Q: The target is the DUF6318 domain-containing protein from Rothia aerolata.

Target sequence: MHVESTEAMEKFIYYWASSRNFAVQTGDITFVGKQVSSDYKEEADTYANWKALYASGGWAVGGEIEPRPYMDGVISHGDGYYSVPINYLMNDVAYFSEGKVTTYHLADEGKRGFELKIQFADDGNWYVIDQLVVGQ

Starting minibinder: MKELSFKELYKIQYKASKKNAKKIIEVMNSGDYDPEAEKYIKKAYKYALKTIKEYEEEYGKEE

Predicted starting complex, target first:
Amino acid sequence: MHVESTEAMEKFIYYWASSRNFAVQTGDITFVGKQVSSDYKEEADTYANWKALYASGGWAVGGEIEPRPYMDGVISHGDGYYSVPINYLMNDVAYFSEGKVTTYHLADEGKRGFELKIQFADDGNWYVIDQLVVGQ
Amino acid sequence: MKELSFKELYKIQYKASKKNAKKIIEVMNSGDYDPEAEKYIKKAYKYALKTIKEYEEEYGKEE
Repeated sequence: MHVESTEAMEKFIYYWASSRNFAVQTGDITFVGKQVSSDYKEEADTYANWKALYASGGWAVGGEIEPRPYMDGVISHGDGYYSVPINYLMNDVAYFSEGKVTTYHLADEGKRGFELKIQFADDGNWYVIDQLVVGQ
Repeated sequence: MKELSFKELYKIQYKASKKNAKKIIEVMNSGDYDPEAEKYIKKAYKYALKTIKEYEEEYGKEE
């Protein structure tokens, strides 16, 4: 997936989702944190919150995503920048601390569409750089 | 930096799910939670069991 192709782009999206699922279930954001631009602050803050939860003795169950990218709809913006129309199957997430449920979030119905913004950078790697909710 | 394979990520998630399933049983046995949270605790248990079951169907039971 270290090439600028549609096939590599799709593989990267699934690898990012798998790394994200690993992070929410372990608190280890080492791998997912390297795949996301520091400028995508909302996503980076989510990872930092998972890391902090696990460091304090908390943990999470659920929160997994299954990406459904629509690769036929990929738009190239030039200079390695792309937009990918995408939906997710999402699990609800429960956060536990001190042996109790402290927070829980219901997943949406999986009906919202997203525009996933990604970049193939000069270092030969793909990065997630932003994501926007789009109309259904 | 060294990438993990999809299988390596999945195996670690499977082990975490086994640990979490045990923790959820402890929470349920304690009874120390808001009654409103019970359905979410049970859902969380189902998600952990689903991950365990799917992994073991693919790769067999592991420690």

A: All structures and changes in binding here are computed, not measured.

Q: The first candidate changes binder Leu9 to Met, in a design with no reliably modelled contacts. True or false: this would cost some binding.

A: False; it is predicted to gain binding and becomes the baseline. Met9, in the first helix, nestles against target Tyr15, Ser18, Ser19 and Phe22. Its flexible, unbranched chain may fit there better than leucine.

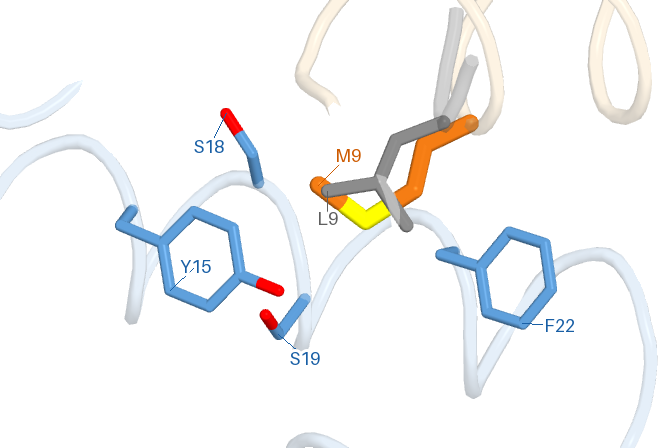
Binder Leu9 to Met, old side chain gray and new orange, with target Tyr15, Ser18, Ser19 and Phe22 in blue. The close-ups each come from a single predicted structure, whose polar contacts are dashed; the description keeps to bonds found in a majority of the models.

Q: Nearby, binder Phe6 rests on target Tyr14, Tyr15 and Ser18. With Phe6 to Met, does the binder hold on as well?

A: Yes, and even better in the prediction, so the edit stays. Met6 keeps target Tyr15 and Ser18, while binder Met9 gains target Phe31. A slimmer side chain may let the helix settle.

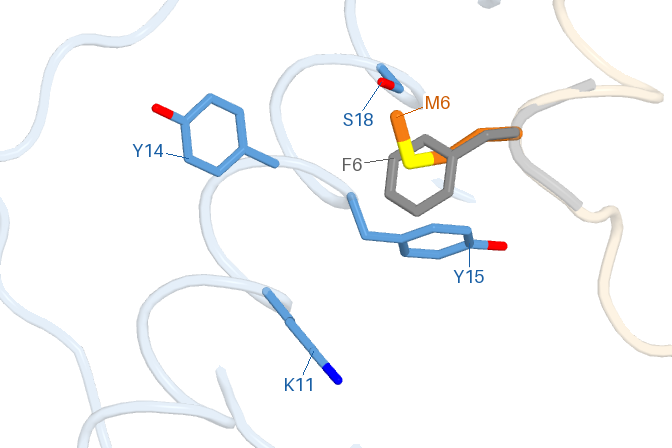
Binder Phe6 to Met, with target Lys11, Tyr14, Tyr15 and Ser18.

Q: In the binder's second helix, Tyr40 touches target Tyr104, while Tyr47 lies against target Val61, Gly62 and Asn91 and hydrogen-bonds to Glu64 and Asn91. Is Tyr40 to Gln plus Tyr47 to Ser worse at binding than the baseline?

A: Yes, it is predicted to be far worse, and is dropped. Gln40 still meets target Tyr104, but Ser47 only grazes target Val61 and Gly62. Losing that ring's packing and hydrogen bonds probably hurts, though neither edit is isolated.

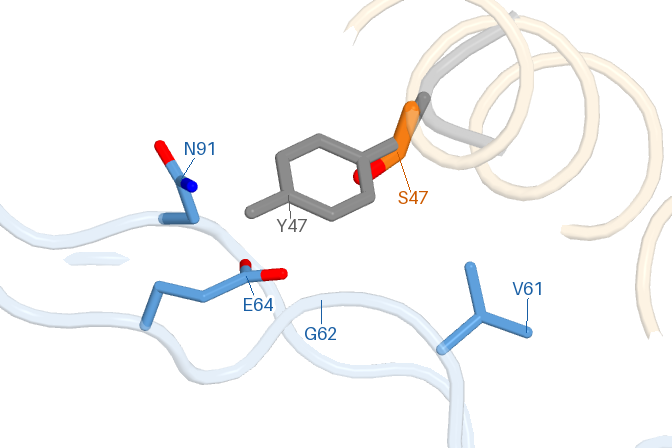
Binder Tyr47 to Ser, with target Val61, Gly62, Glu64 and Asn91.

Q: Binder Met9 contacts target Tyr15, Ser18, Ser19, Phe22 and Phe31. By your best estimate, does Met9 to Asn strengthen, weaken or preserve binding?

A: It weakens it greatly, by this estimate, so Met9 stays. No dependable bound arrangement emerges. A short, polar amide probably suits this aromatic patch poorly.

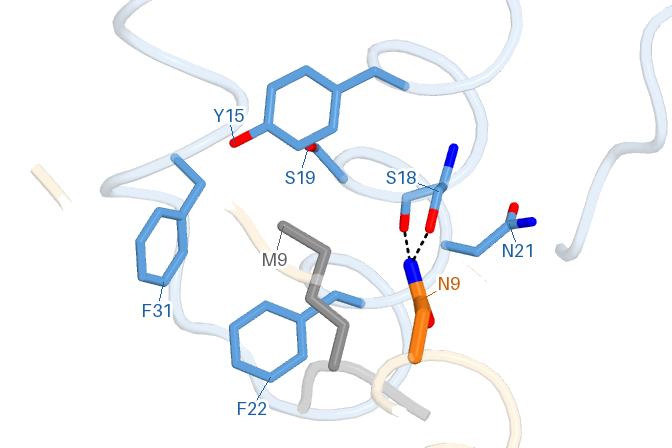
Binder Met9 to Asn, with target Tyr15, Ser18, Ser19, Asn21, Phe22 and Phe31.

Q: Lys2, in the binder's opening loop, brushes target Phe31. Does Lys2 to Leu give better affinity?

A: No, about equal predicted affinity, so Lys2 remains. Leu2 skims target Phe31 and Lys34, and binder Met1 loses its packing on that phenylalanine. The position seems peripheral.

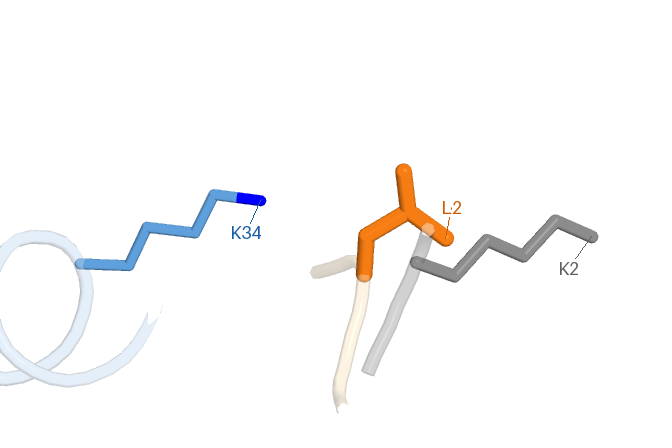
Binder Lys2 to Leu, with target Lys34.

Q: Gln13, in the binder's first helix, leans on target Phe22. True or false: Gln13 to His would cost binding.

A: True, much of the predicted binding is lost, and Gln13 stays. The binder can no longer be placed with confidence. Perhaps a rigid ring cannot fit where flexible glutamine does.

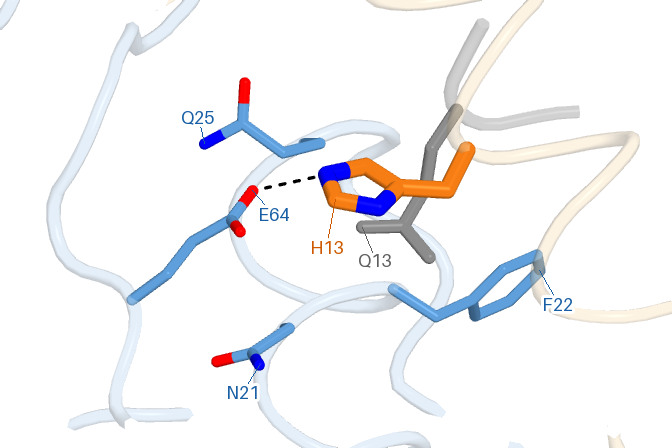
Binder Gln13 to His, with target Asn21, Phe22, Gln25 and Glu64.

Q: Further along, binder Asn20 meets target Trp59 and Val61. Does the Asn20 to Val candidate hold on as well as before?

A: No, it is predicted to hold on far less well, and is discarded. Its placement is uncertain, so contacts offer no explanation. Valine cannot make side-chain hydrogen bonds, which may matter here.

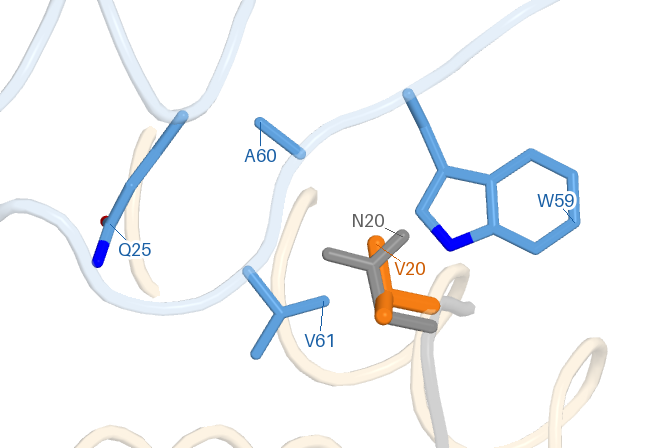
Binder Asn20 to Val, with target Gln25, Trp59, Ala60 and Val61.

Q: Binder loop residue Leu4 touches target Phe22 and Phe31, with a backbone hydrogen bond to Tyr15. Binder Lys23, in the first helix, lies on target Trp59. Is Leu4 to Pro plus Lys23 to Arg worse at binding?

A: No, it is computed to be better, and both carry forward. Pro4 keeps the hydrogen bond and target Phe31, Arg23 keeps target Trp59, and binder Asn20 gains a hydrogen bond to target Ala60's backbone. Proline may stiffen the loop, or arginine may suit the tryptophan ring; the credit cannot be divided.

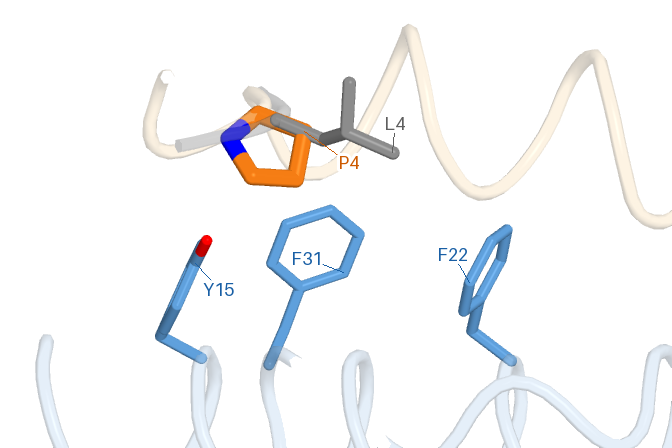
Binder Leu4 to Pro, with target Tyr15, Phe22 and Phe31.

Q: Thr51, in the binder's second helix, has no lasting target contact. Would you estimate that Thr51 to Met strengthens, weakens or preserves binding?

A: Preserves it, by this estimate, and the baseline stands. Met51 grazes target Glu64, probably adding little, while binder Tyr47 loses its hydrogen bond to target Asn91.

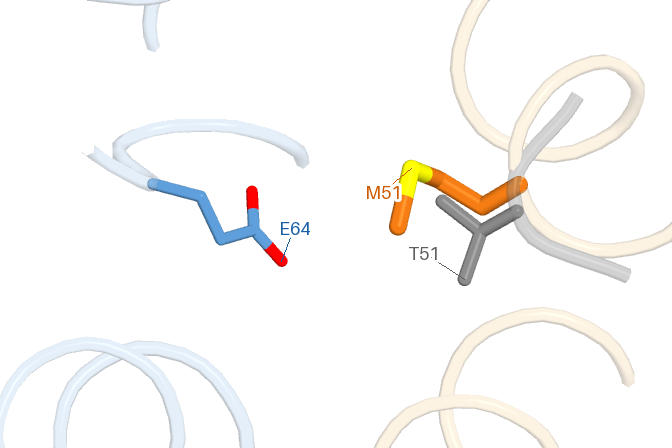
Binder Thr51 to Met, with target Glu64.

Q: Binder Pro4 contacts target Tyr15 and Phe31, and Ala16, in the binder's first helix, just reaches target Gln25. Does Pro4 to Val plus Ala16 to Asn give better affinity?

A: No, poorer predicted affinity, so neither is kept. Val4 retains proline's contacts and Asn16 hydrogen-bonds to target Gln25's backbone. However, binder Met1, Met6 and Asn20 lose their contacts with target Phe31, Tyr14 and Ala60, respectively, which may outweigh the gain.

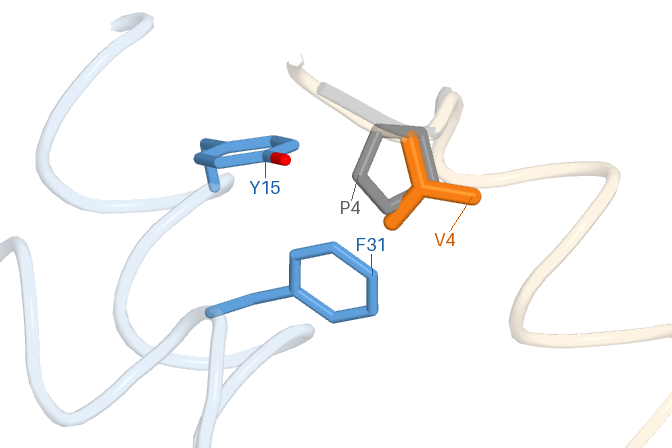
Binder Pro4 to Val, with target Tyr15 and Phe31.

Q: Ser17, in the binder's first helix, lacks a steady partner, while binder Tyr47 engages target Val61, Gly62, Glu64 and Asn91. True or false: Ser17 to Arg plus Tyr47 to His would cost binding.

A: False; the pair gains predicted binding and joins the baseline. Arg17 forms a salt bridge with target Glu64. His47 keeps tyrosine's packing and the hydrogen bond to target Glu64, though not the one to Asn91. Charge pairing plausibly helps, but neither edit appears alone.

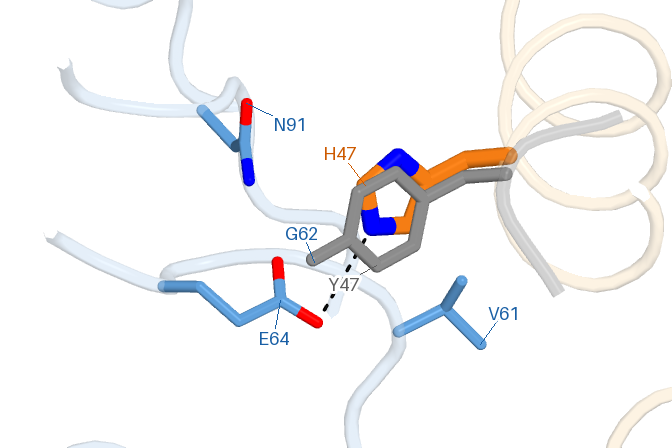
Binder Tyr47 to His, with target Val61, Gly62, Glu64 and Asn91.

Q: Binder Met6 touches target Tyr14, Tyr15 and Ser18. In the binder's second helix, Ala44 sits against target Val61 and Phe96, and Thr51 now brushes target Glu64. With Met6 to His, Ala44 to Tyr and Thr51 to His, does it hold on as well?

A: No, far less well in the prediction, so all are dropped. His6 only skims target Ser18, Tyr44 meets target Val61 and Gly62, and His51 finds no stable partner. Binder His47 loses those same two residues, suggesting that tyrosine crowds it out, though the other edits may contribute.

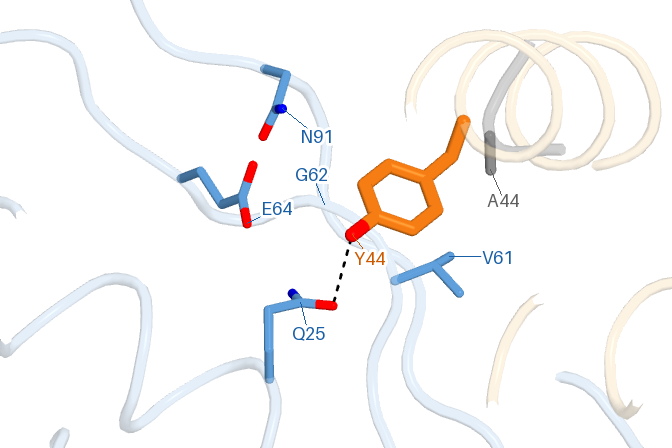
Binder Ala44 to Tyr, the old binder overlaid on the new pose, with target Gln25, Val61, Gly62, Glu64 and Asn91.

Q: Binder Met6 still rests on target Tyr14, Tyr15 and Ser18, and binder loop residue Tyr33 makes no consistent contact. Is Met6 to Tyr plus Tyr33 to Gln worse at binding?

A: No, it is modelled as equivalent, leaving the baseline unchanged. Tyr6 keeps those contacts and hydrogen-bonds to target Tyr15's backbone. Gln33 touches target Lys100 and hydrogen-bonds to target Gly99's backbone. The contacts do not explain why nothing is gained.

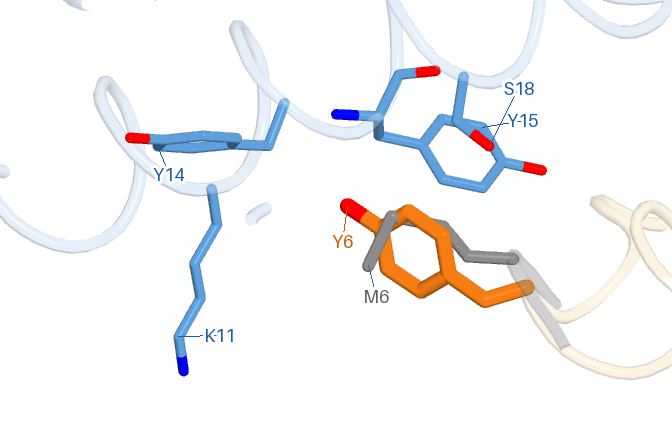
Binder Met6 to Tyr, with target Lys11, Tyr14, Tyr15 and Ser18.

Q: Binder Arg23 lies on target Trp59, and Lys43, in the binder's second helix, on target Tyr104. What is your estimate for binding with Arg23 to His plus Lys43 to Pro?

A: It weakens sharply, by this estimate, and neither is kept. His23 still meets target Trp59, but Pro43 loses steady contact. Proline may disrupt the helix, although histidine could share the blame.

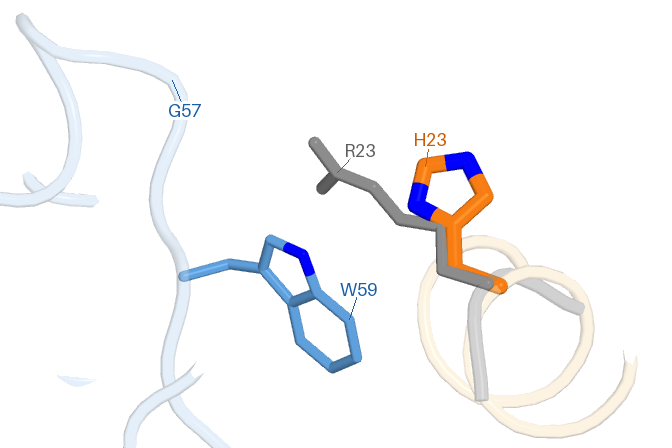
Binder Arg23 to His, with target Gly57 and Trp59.

Q: On the binder, Ala16 grazes target Gln25, Tyr33 has no regular partner, and Tyr40 touches target Tyr104. Do Ala16 to Val, Tyr33 to Gln and Tyr40 to Gln together give better affinity?

A: Yes, better predicted affinity, and all carry forward. Val16 brushes target Gln25 and Thr26, Gln33 skims target Gly99 and Lys100, and Gln40 keeps target Tyr104. Binder Lys43 gains a salt bridge with target Asp92. That bridge also forms in the equivalent Tyr6 candidate, so several small effects may be adding up.

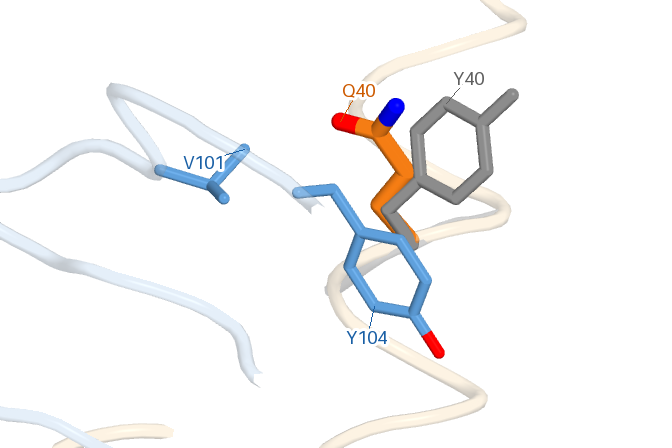
Binder Tyr40 to Gln, with target Val101 and Tyr104.

Q: On the binder, Pro4 contacts target Tyr15 and Phe31, Arg23 target Trp59, and Gln40 target Tyr104. True or false: Pro4 to Val, Arg23 to Glu and Gln40 to Met would cost binding.

A: True, predicted binding falls steeply, and the baseline stays. The new residues keep those partners, but binder Met6, Gln13 and Asn20 lose target Tyr14, Asn21 and Ala60, respectively. Valine may loosen the loop, or glutamate may suit tryptophan's electron-rich face poorly; the effects cannot be separated.

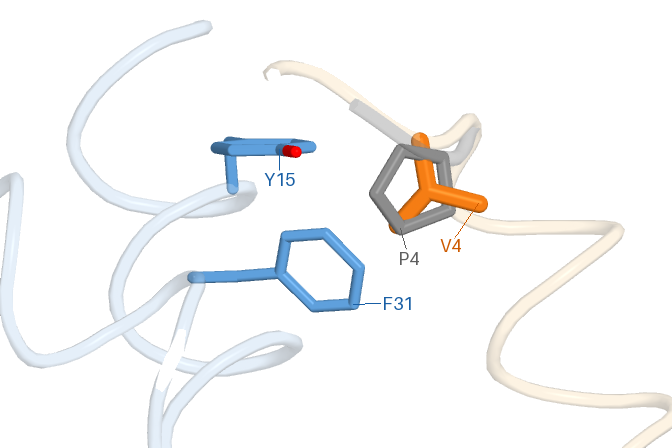
Binder Pro4 to Val, with target Tyr15 and Phe31.

Q: Which design is best overall?

A: The one carrying Pro4, Met6, Met9, Val16, Arg17, Arg23, Gln33, Gln40 and His47. It has a confidently modelled interface and far better predicted binding than the start.

Its sequence: MKEPSMKEMYKIQYKVRKKNAKRIIEVMNSGDQDPEAEKQIKKAYKHALKTIKEYEEEYGKEE

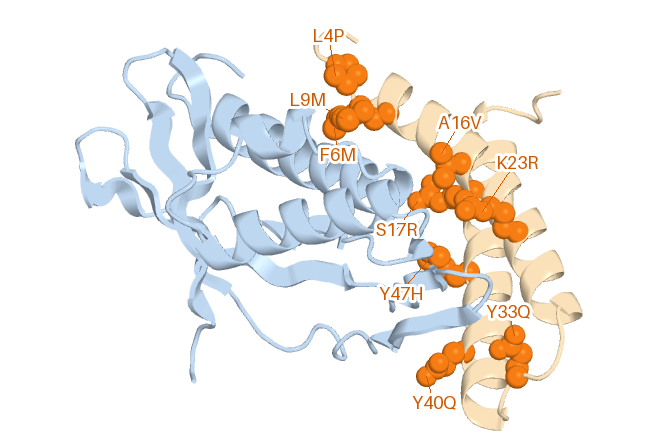
The final complex, target pale blue and binder pale orange, with side chains that differ from the start as orange spheres.

Q: What does this target want from a binder?

A: The predictions favor flexible, nonpolar methionines at binder positions 6 and 9, against the target's aromatic patch around Tyr15. Beside them, they favor binder Pro4 on target Phe31 and binder Gln13 on target Phe22. Around target Trp59, they favor binder Asn20, whose amide reaches the target backbone, and a long, positive side chain at position 23.

They also favor pairing binder Arg17 and Lys43 with target Glu64 and Asp92, keeping binder position 44 small against target Val61 and Phe96, and placing a hydrogen-bonding ring at binder position 47.

In the binder, single edits argue against Asn9, His13 and Val20. Val4, Glu23, Pro43, Tyr44 and Ser47 also look unfavorable in the predictions, though less certainly, since each comes with other edits.